Nanobody design against an HTH araC/xylS-type domain-containing protein

The target is an HTH araC/xylS-type domain-containing protein from Pseudomonadota.

Target sequence, possibly a single domain: MIRFINCFRRRADVSPEEFRRHWSDPQFAALVERIVKATGAKRSTRNLSLQLPDINERLMQERGQEEPFDAVLEYWWDNARDLMAALGSPEGEKLLAEMRRLQESFVDFPRSRAFFTEAN

Starting nanobody, numbered sequentially along the chain: EVQLVESGGGLVQAGESLRLSCAASGSLSDDNLGGWYRQPPGKQREGVAAIIGEEPGSYAESVKGRFAISKANAKNTVYLQMNSLRPEDTAVYYCKVLDNGKEYWGQGTQVTVSS

Predicted structure:
């Protein structure tokens, strides 16, 4: 089983509260469901990072890491080939454009990360 | 060019129902992403409900079980059925459509719920 993990950082001009409003927008949820349906994903999750400033600061200092991500979006598939084929199609390009437009107002794309993992 | 017009707002008592309509003029795909947003007095605009095509809708936690979104593609119209209204539902309600990467907004309709 393959996971797609997308870790988001909020834009510098977006407060954590404003990011949460965008993250909880039903239109975002509906677009995620559309992607699940179009790609055959088995599951999806959307999770906000907890705002734990004292703990987060200690972790950053102890490990020399940048600030935590603000949220995580995950999809699960049996294989990544079906996802890549769907996203390479006109429908896939449409879905990417719609998701990008929805996220432009609150996501810092250059400081966000996306990757695939193998589930154990 | 697509224009959205909301209707159905008004003044109601707590516990009553309203039905909002959002009629689109112009061409939209059948799988457009329709939605309702609201701006309570003195607060920022927030998402209420969203729908793709004529699939079951997605909702904000504060309205689940009370509000129902639907869409009639043949009429190019998105609806919001609002049941068991509360004073905190008082807001200007906006229709939004996202279609092929383009975003369209209505002008808004006032909903006022008195206690």
């Amino acid at each position: 089983m393959i996971r797609f993990i997308n870790c988001f950082r909020r834009r510098a001009d977006v407060s954590p509260e404003e990011f949460r409003r965008h993250w909880s927008d039903p239109q975002f949820a509906a677009l995620v469901e559309r992607i699940v349906k179009a790609t055959g994903a088995k599951r999806s999750t959307r999770n906000l990072s907890l705002q734990l400033p004292d703990i987060n600061e200690r972790l950053m200092q102890e490990r020399g890491q940048e600030e935590p991500f603000d949220a995580v979006l995950e999809y699960w598939w049996d294989n990544a080939r079906d996802l890549m084929a769907a996203l390479g199609s006109p429908e896939g390009e449409k879905l990417l454009a719609e998701m990008r437009r929805l996220q432009e107002s609150f996501v810092d794309f250059p400081r966000s990360r996306a990757f695939f993992t193998e589930a154990n | 060019e697509v224009q959205l017009v909301e209707s159905g707002g008004g003044l109601v008592q707590a516990g009553e129902s309203l039905r909002l309509s959002c009629a689109a003029s112009g061409s939209l795909s059948d799988d457009n992403l329709g939605g309702w947003y609201r701006q309570p007095p003195g607060k920022q605009r927030e998402g209420v409900a969203a729908i793709i095509g004529e699939e079951p809708g997605s909702y904000a936690e504060s309205v689940k079980g009370r509000f129902a979104i639907s869409k009639a593609n043949a009429k190019n119209t998105v609806y919001l059925q609002m049941n068991s209204l509360r004073p905190e539902d008082t807001a200007v309600y906006y229709c939004k459509v996202l279609d092929n990467g383009k975003e369209y907004w209505g002008q808004g309709t006032q909903v006022t719920v008195s206690s």

All the structures and binding effects we discuss are computed predictions, and none has been measured.

1. We begin with L33G+A50K, which removes the Leu33 side chain from the binder's CDR1 loop and adds a positive charge to CDR2. The starting design, our first parent, has no reliable placement on the target, so we cannot say what either residue touches. Computed binding goes down. The variant's placement is uncertain too, and no contacts explain the loss.

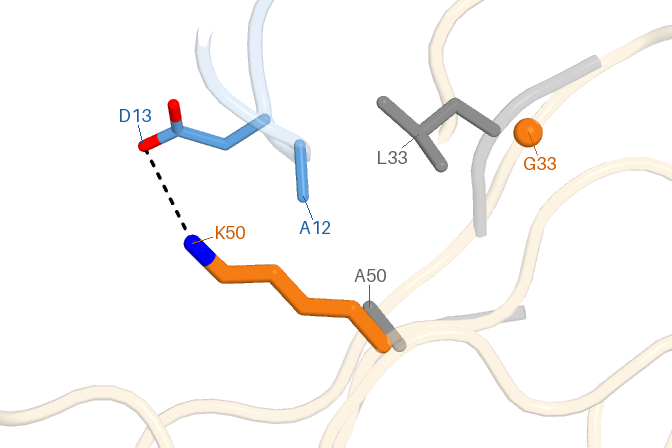
L33G+A50K near target Ala12 and Asp13, with the old binder overlaid on the new pose, old side chains gray, new ones orange and target residues blue. Only one of the repeated predictions is pictured each time, with dashes for its possible hydrogen bonds; the description keeps to bonds found in a majority of the models.

2. Next, D99H replaces an acidic CDR3 residue, whose partners are unknown, with histidine. Predicted affinity decreases. We still have no trustworthy binding geometry to suggest why.

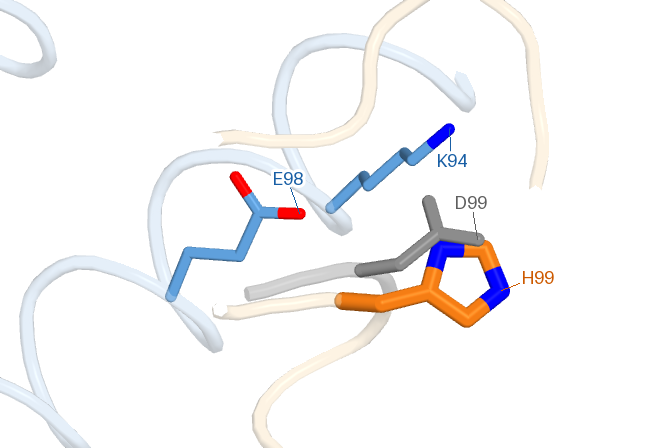
D99H with target Lys94 and Glu98.

3. K96N trades the long, positive Lys96 of CDR3, also without assigned contacts, for a short neutral amide. This is predicted to weaken binding. With the complex unresolved, we cannot tell whether charge or length matters.

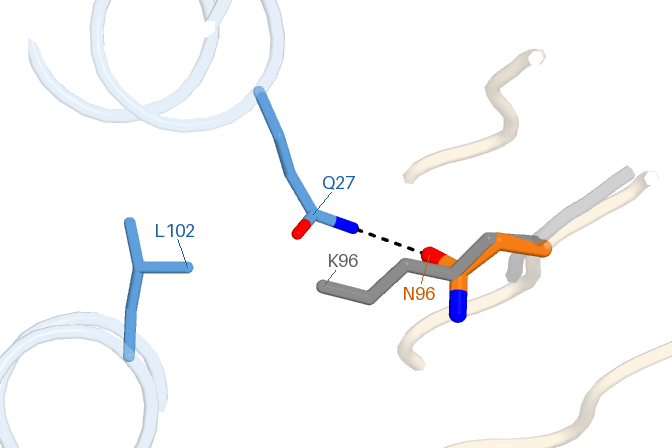
K96N with target Gln27 and Leu102.

4. In CDR1, S29A+L33K removes a hydroxyl and turns a hydrophobic side chain into a charged one, at positions with no established partners. Computed binding falls. No dependable pose emerges, and the two effects cannot be separated.

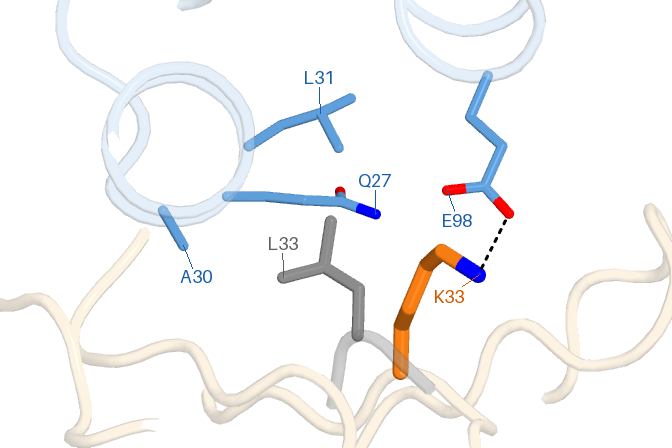
L33K with target Gln27, Ala30, Leu31 and Glu98.

5. E55Q+S58D shifts a negative charge along CDR2, where the contacts of Glu55 and Ser58 are undefined. Predicted affinity goes down. The placement remains too doubtful to offer a reason.

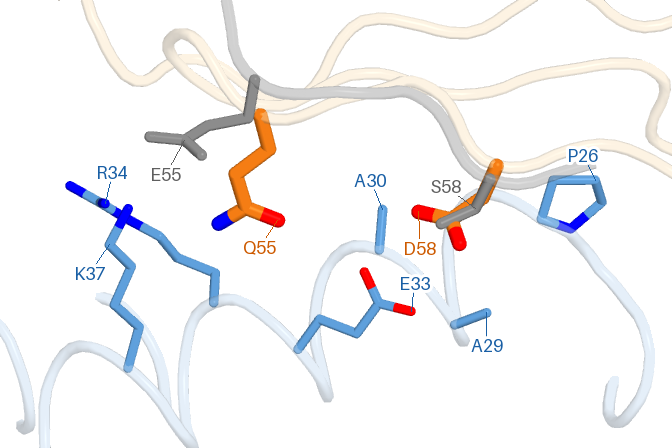
E55Q+S58D with target Pro26, Ala29, Ala30, Glu33, Arg34 and Lys37.

6. Now we take L33G alone, again without knowing what Leu33 touches. Computed binding is essentially unchanged, and the parent stays. The pose is still uncertain, but the comparison suggests that the loss in step 1 involves A50K, alone or in combination.

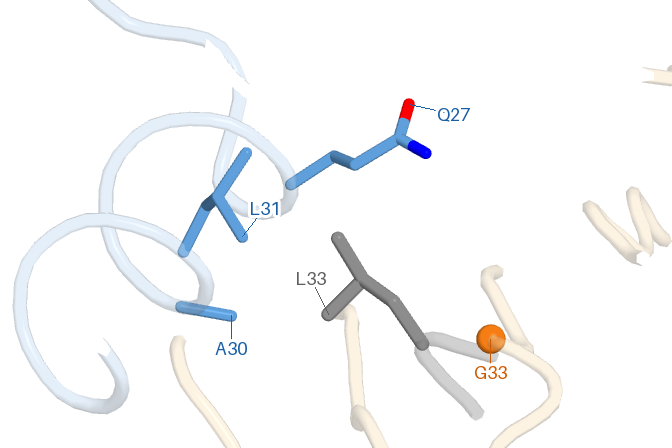
L33G with target Gln27, Ala30 and Leu31.

7. E55D shortens Glu55 in CDR2, which has no defined partner, by one methylene group while keeping its charge. Predicted affinity increases, and this becomes the parent. We now have an interface to read, in which binder Asp55 forms salt bridges with Arg34 and Lys37 on a target helix. The shorter, less flexible side chain may hold its carboxylate better against this positive pair.

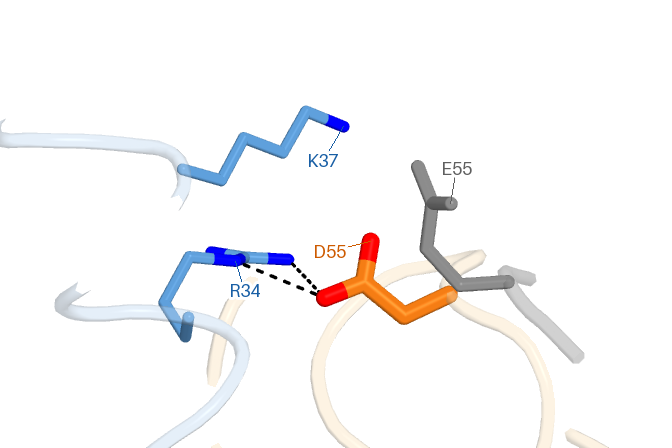
E55D with target Arg34 and Lys37.

8. I52E puts another acid into CDR2. In the parent, Ile52 rests against target Ala30 and Arg34, and its backbone hydrogen-bonds to that arginine. Computed binding drops sharply. The binder loses its defined placement, plausibly because this spot needs nonpolar packing and burying a charge is costly, even near an arginine.

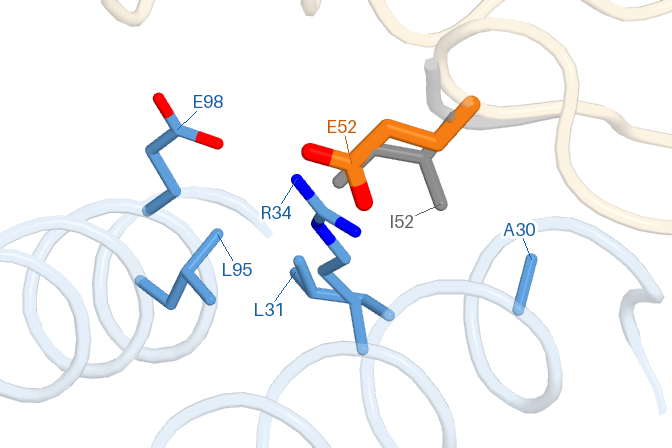
I52E with target Ala30, Leu31, Arg34, Leu95 and Glu98.

9. G53N adds a side chain to Gly53 in CDR2, which only grazes target Arg34. The substitution is predicted to weaken binding. Asn53 finds no lasting partner, and target Arg34 loses its hydrogen bond with binder Ile52 and its salt bridge with Asp55. Target Lys94 bonds to binder Asn100 in place of Ser29. Glycine probably permits a loop shape that keeps its neighbors on the arginine.

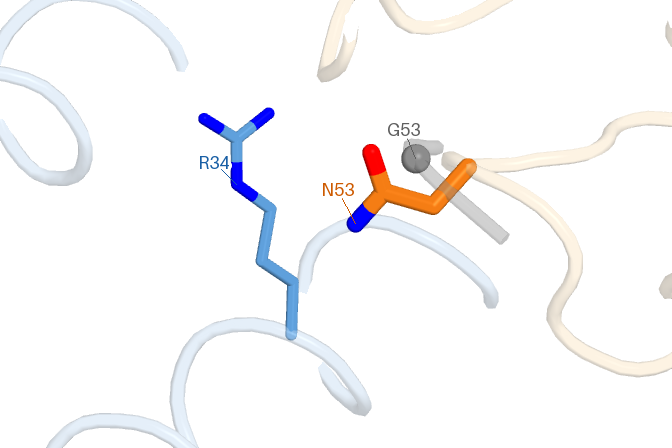
G53N with target Arg34.

10. L33A+Y59W shrinks a CDR1 residue and enlarges one in CDR2. Binder Leu33 lies against target Gln27 and hydrogen-bonds to it through its own backbone, while Tyr59 just brushes target Pro26. Predicted affinity decreases greatly. No reliable pose remains; lost packing or the bulk of tryptophan could be responsible, and this step cannot distinguish them.

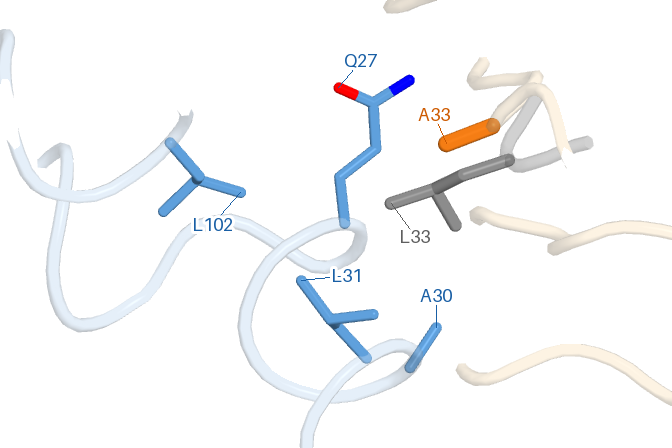
L33A with target Gln27, Ala30, Leu31 and Leu102.

11. L33N replaces that same leucine, with its packing and backbone bond to target Gln27, by a polar residue of similar size. Computed binding goes up substantially, and we carry the substitution forward. Asn33 keeps both contacts and adds a hydrogen bond to the backbone of Gln27, while the backbone of binder Lys96 gains a bond to that glutamine too. The likely advantage is an amide that fills similar space while satisfying a polar group on the target.

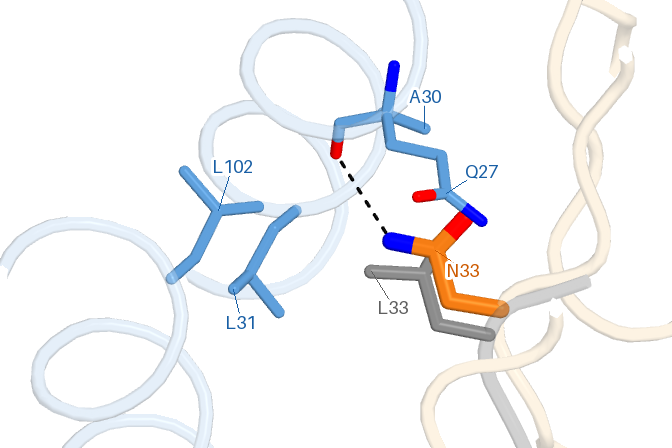
L33N with target Gln27, Ala30, Leu31 and Leu102.

12. N33K exchanges the asparagine bonded to target Gln27 for a long, positive side chain. This is predicted to weaken binding severely. Lys33 forms a salt bridge with target Glu98 but leaves Gln27, which also loses packing from binder Tyr37 and the backbone bond from Lys96. Binder Ile52 comes away from target Leu31. The new charge pair apparently cannot repay the disruption of this network.

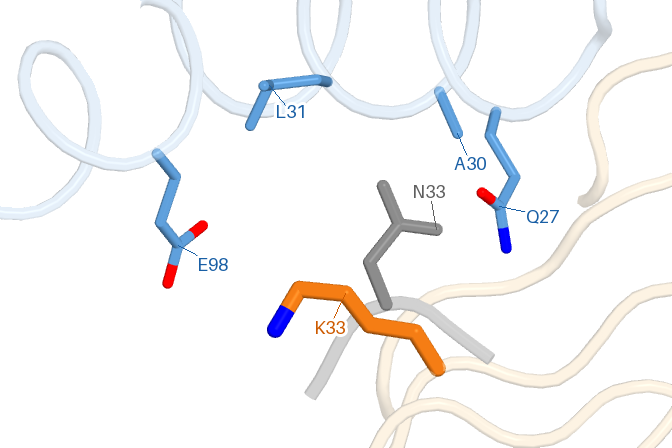
N33K with target Gln27, Ala30, Leu31 and Glu98.

13. I52D places a short acid where the parent's Ile52 sits against target Ala30, Leu31 and Arg34, with its backbone bonded to the arginine. Predicted affinity falls steeply. As with glutamate, the complex becomes ill-defined, supporting the inference that this patch prefers a hydrophobic side chain to a carboxylate.

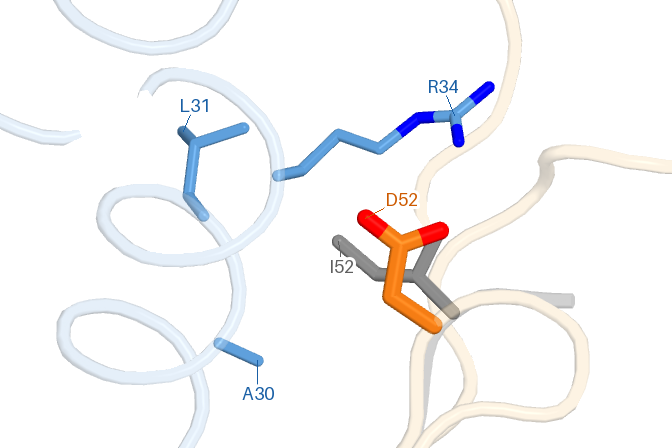
I52D with target Ala30, Leu31 and Arg34.

14. S58K+G101A changes two loops. Ser58 in CDR2 contacts target Pro26 and Ala30, while Gly101 in CDR3 hardly reaches target Glu98 and Arg101. The pair is predicted to strengthen binding, and both join the parent. Lys58 keeps serine's contacts, extends across target Ala29 and Glu33, and forms a salt bridge with that glutamate. Binder Ala101 meets target Ala97, and its backbone hydrogen-bonds to target Arg101. Either substitution could account for the gain, since neither is tested alone.

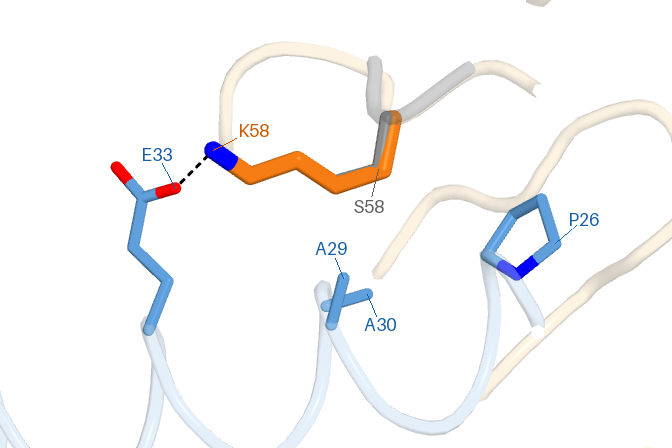
S58K with target Pro26, Ala29, Ala30 and Glu33.

15. A50S+E103K adds a hydroxyl in CDR2 and reverses a charge in CDR3. Binder Ala50 nestles against target Pro26 and Gln27, and Glu103 makes only marginal contact with target Arg101. Computed binding goes down markedly. Ser50 retains the packing, but Lys103 presses against the similarly charged Arg101, and binder Asp31 comes near target Glu91. Repulsion is a plausible cause, although the hydroxyl may carry its own cost.

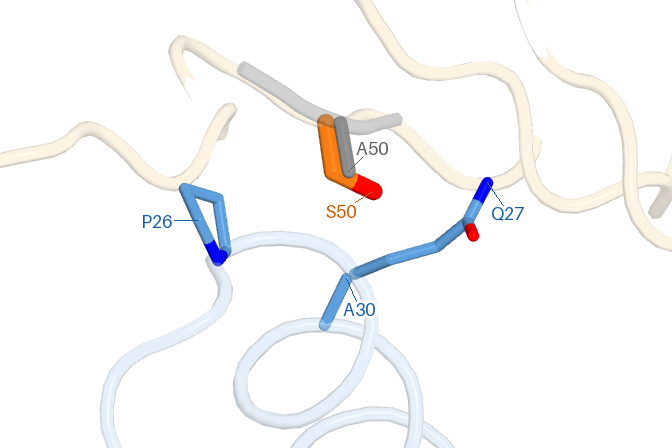
A50S with target Pro26, Gln27 and Ala30.

16. G35D introduces an acid at Gly35 in CDR1, which lightly touches target Gln27. We see a large decrease in predicted affinity. The binder can no longer be placed with confidence, perhaps because there is no room for a charged side chain beside that glutamine.

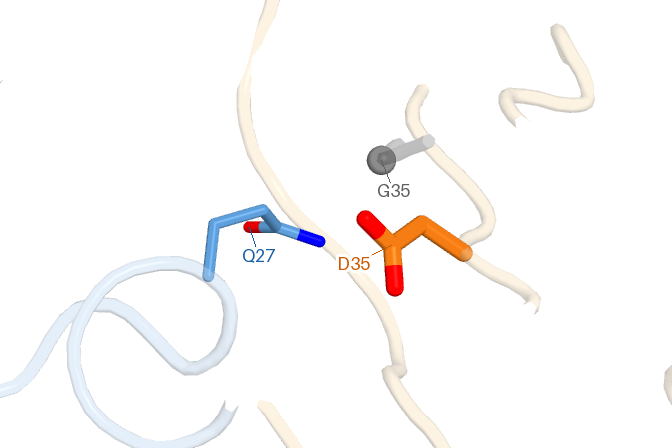
G35D with target Gln27.

17. N100S shortens Asn100 in CDR3, whose backbone hydrogen-bonds to target Glu98. Computed binding holds about level, so the parent keeps asparagine. Ser100 makes the same backbone bond, which probably explains the tolerance. Binder Asp31 again approaches target Glu91, suggesting that this pairing alone does not explain step 15.

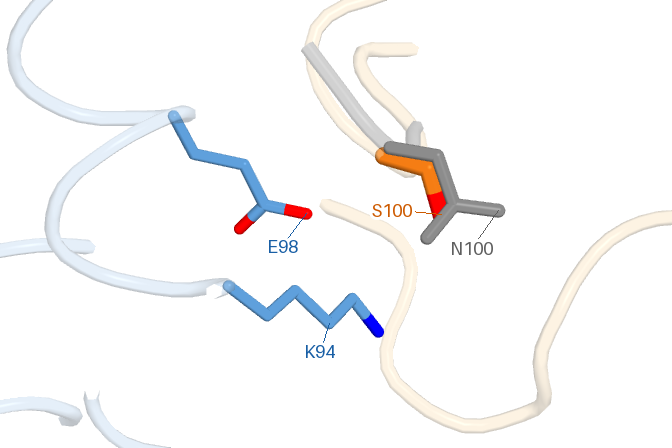
N100S with target Lys94 and Glu98.

The best design is the parent from step 14, carrying L33N+E55D+S58K+G101A. Its interface is confidently modelled, and its predicted binding is far stronger than at the start.

Final sequence: EVQLVESGGGLVQAGESLRLSCAASGSLSDDNNGGWYRQPPGKQREGVAAIIGEDPGKYAESVKGRFAISKANAKNTVYLQMNSLRPEDTAVYYCKVLDNAKEYWGQGTQVTVSS

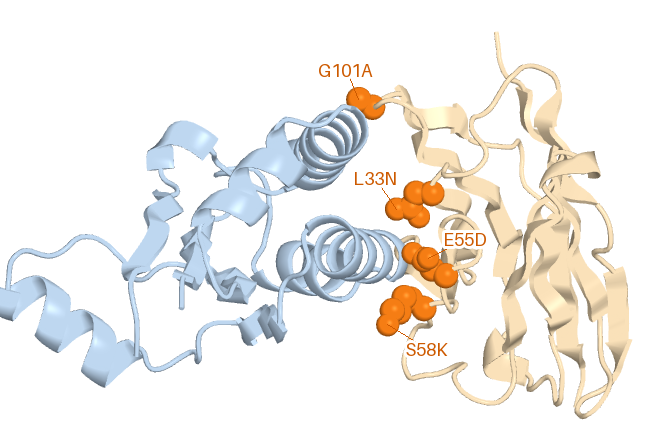
The whole final complex, with the target pale blue, the binder pale orange and side chains that differ from the start as orange spheres.

So what does this target want from a binder? The predictions favor a close polar network around target Gln27, with asparagine at binder position 33 joined by Lys96 and framework Tyr37, which also hydrogen-bonds to target Asp25. A small Ala50 fits alongside. Along the same helix, they favor hydrophobic Ile52 against target Ala30, Leu31 and Arg34, surrounded by complementary charges: binder Asp55 for Arg34 and Lys37, binder Asp31 for Arg34, and binder Lys58 for Glu33.

On the target's helical stretch from Lys94 to Leu102, the modelled interface uses nonpolar contacts from binder Leu98 and Ala101, a hydrogen bond from Ser29, and backbone bonds from positions 100 and 101. Asparagine and serine serve about equally at 100, and the benefit of Lys58 and Ala101 is seen only as a pair.

The predictions argue against acids at binder positions 35 and 52, lysine at 33, asparagine in place of Gly53, and probably a positive charge facing target Arg101. They favor new salt bridges when the packing and hydrogen bonds around target Gln27 and Arg34 stay intact.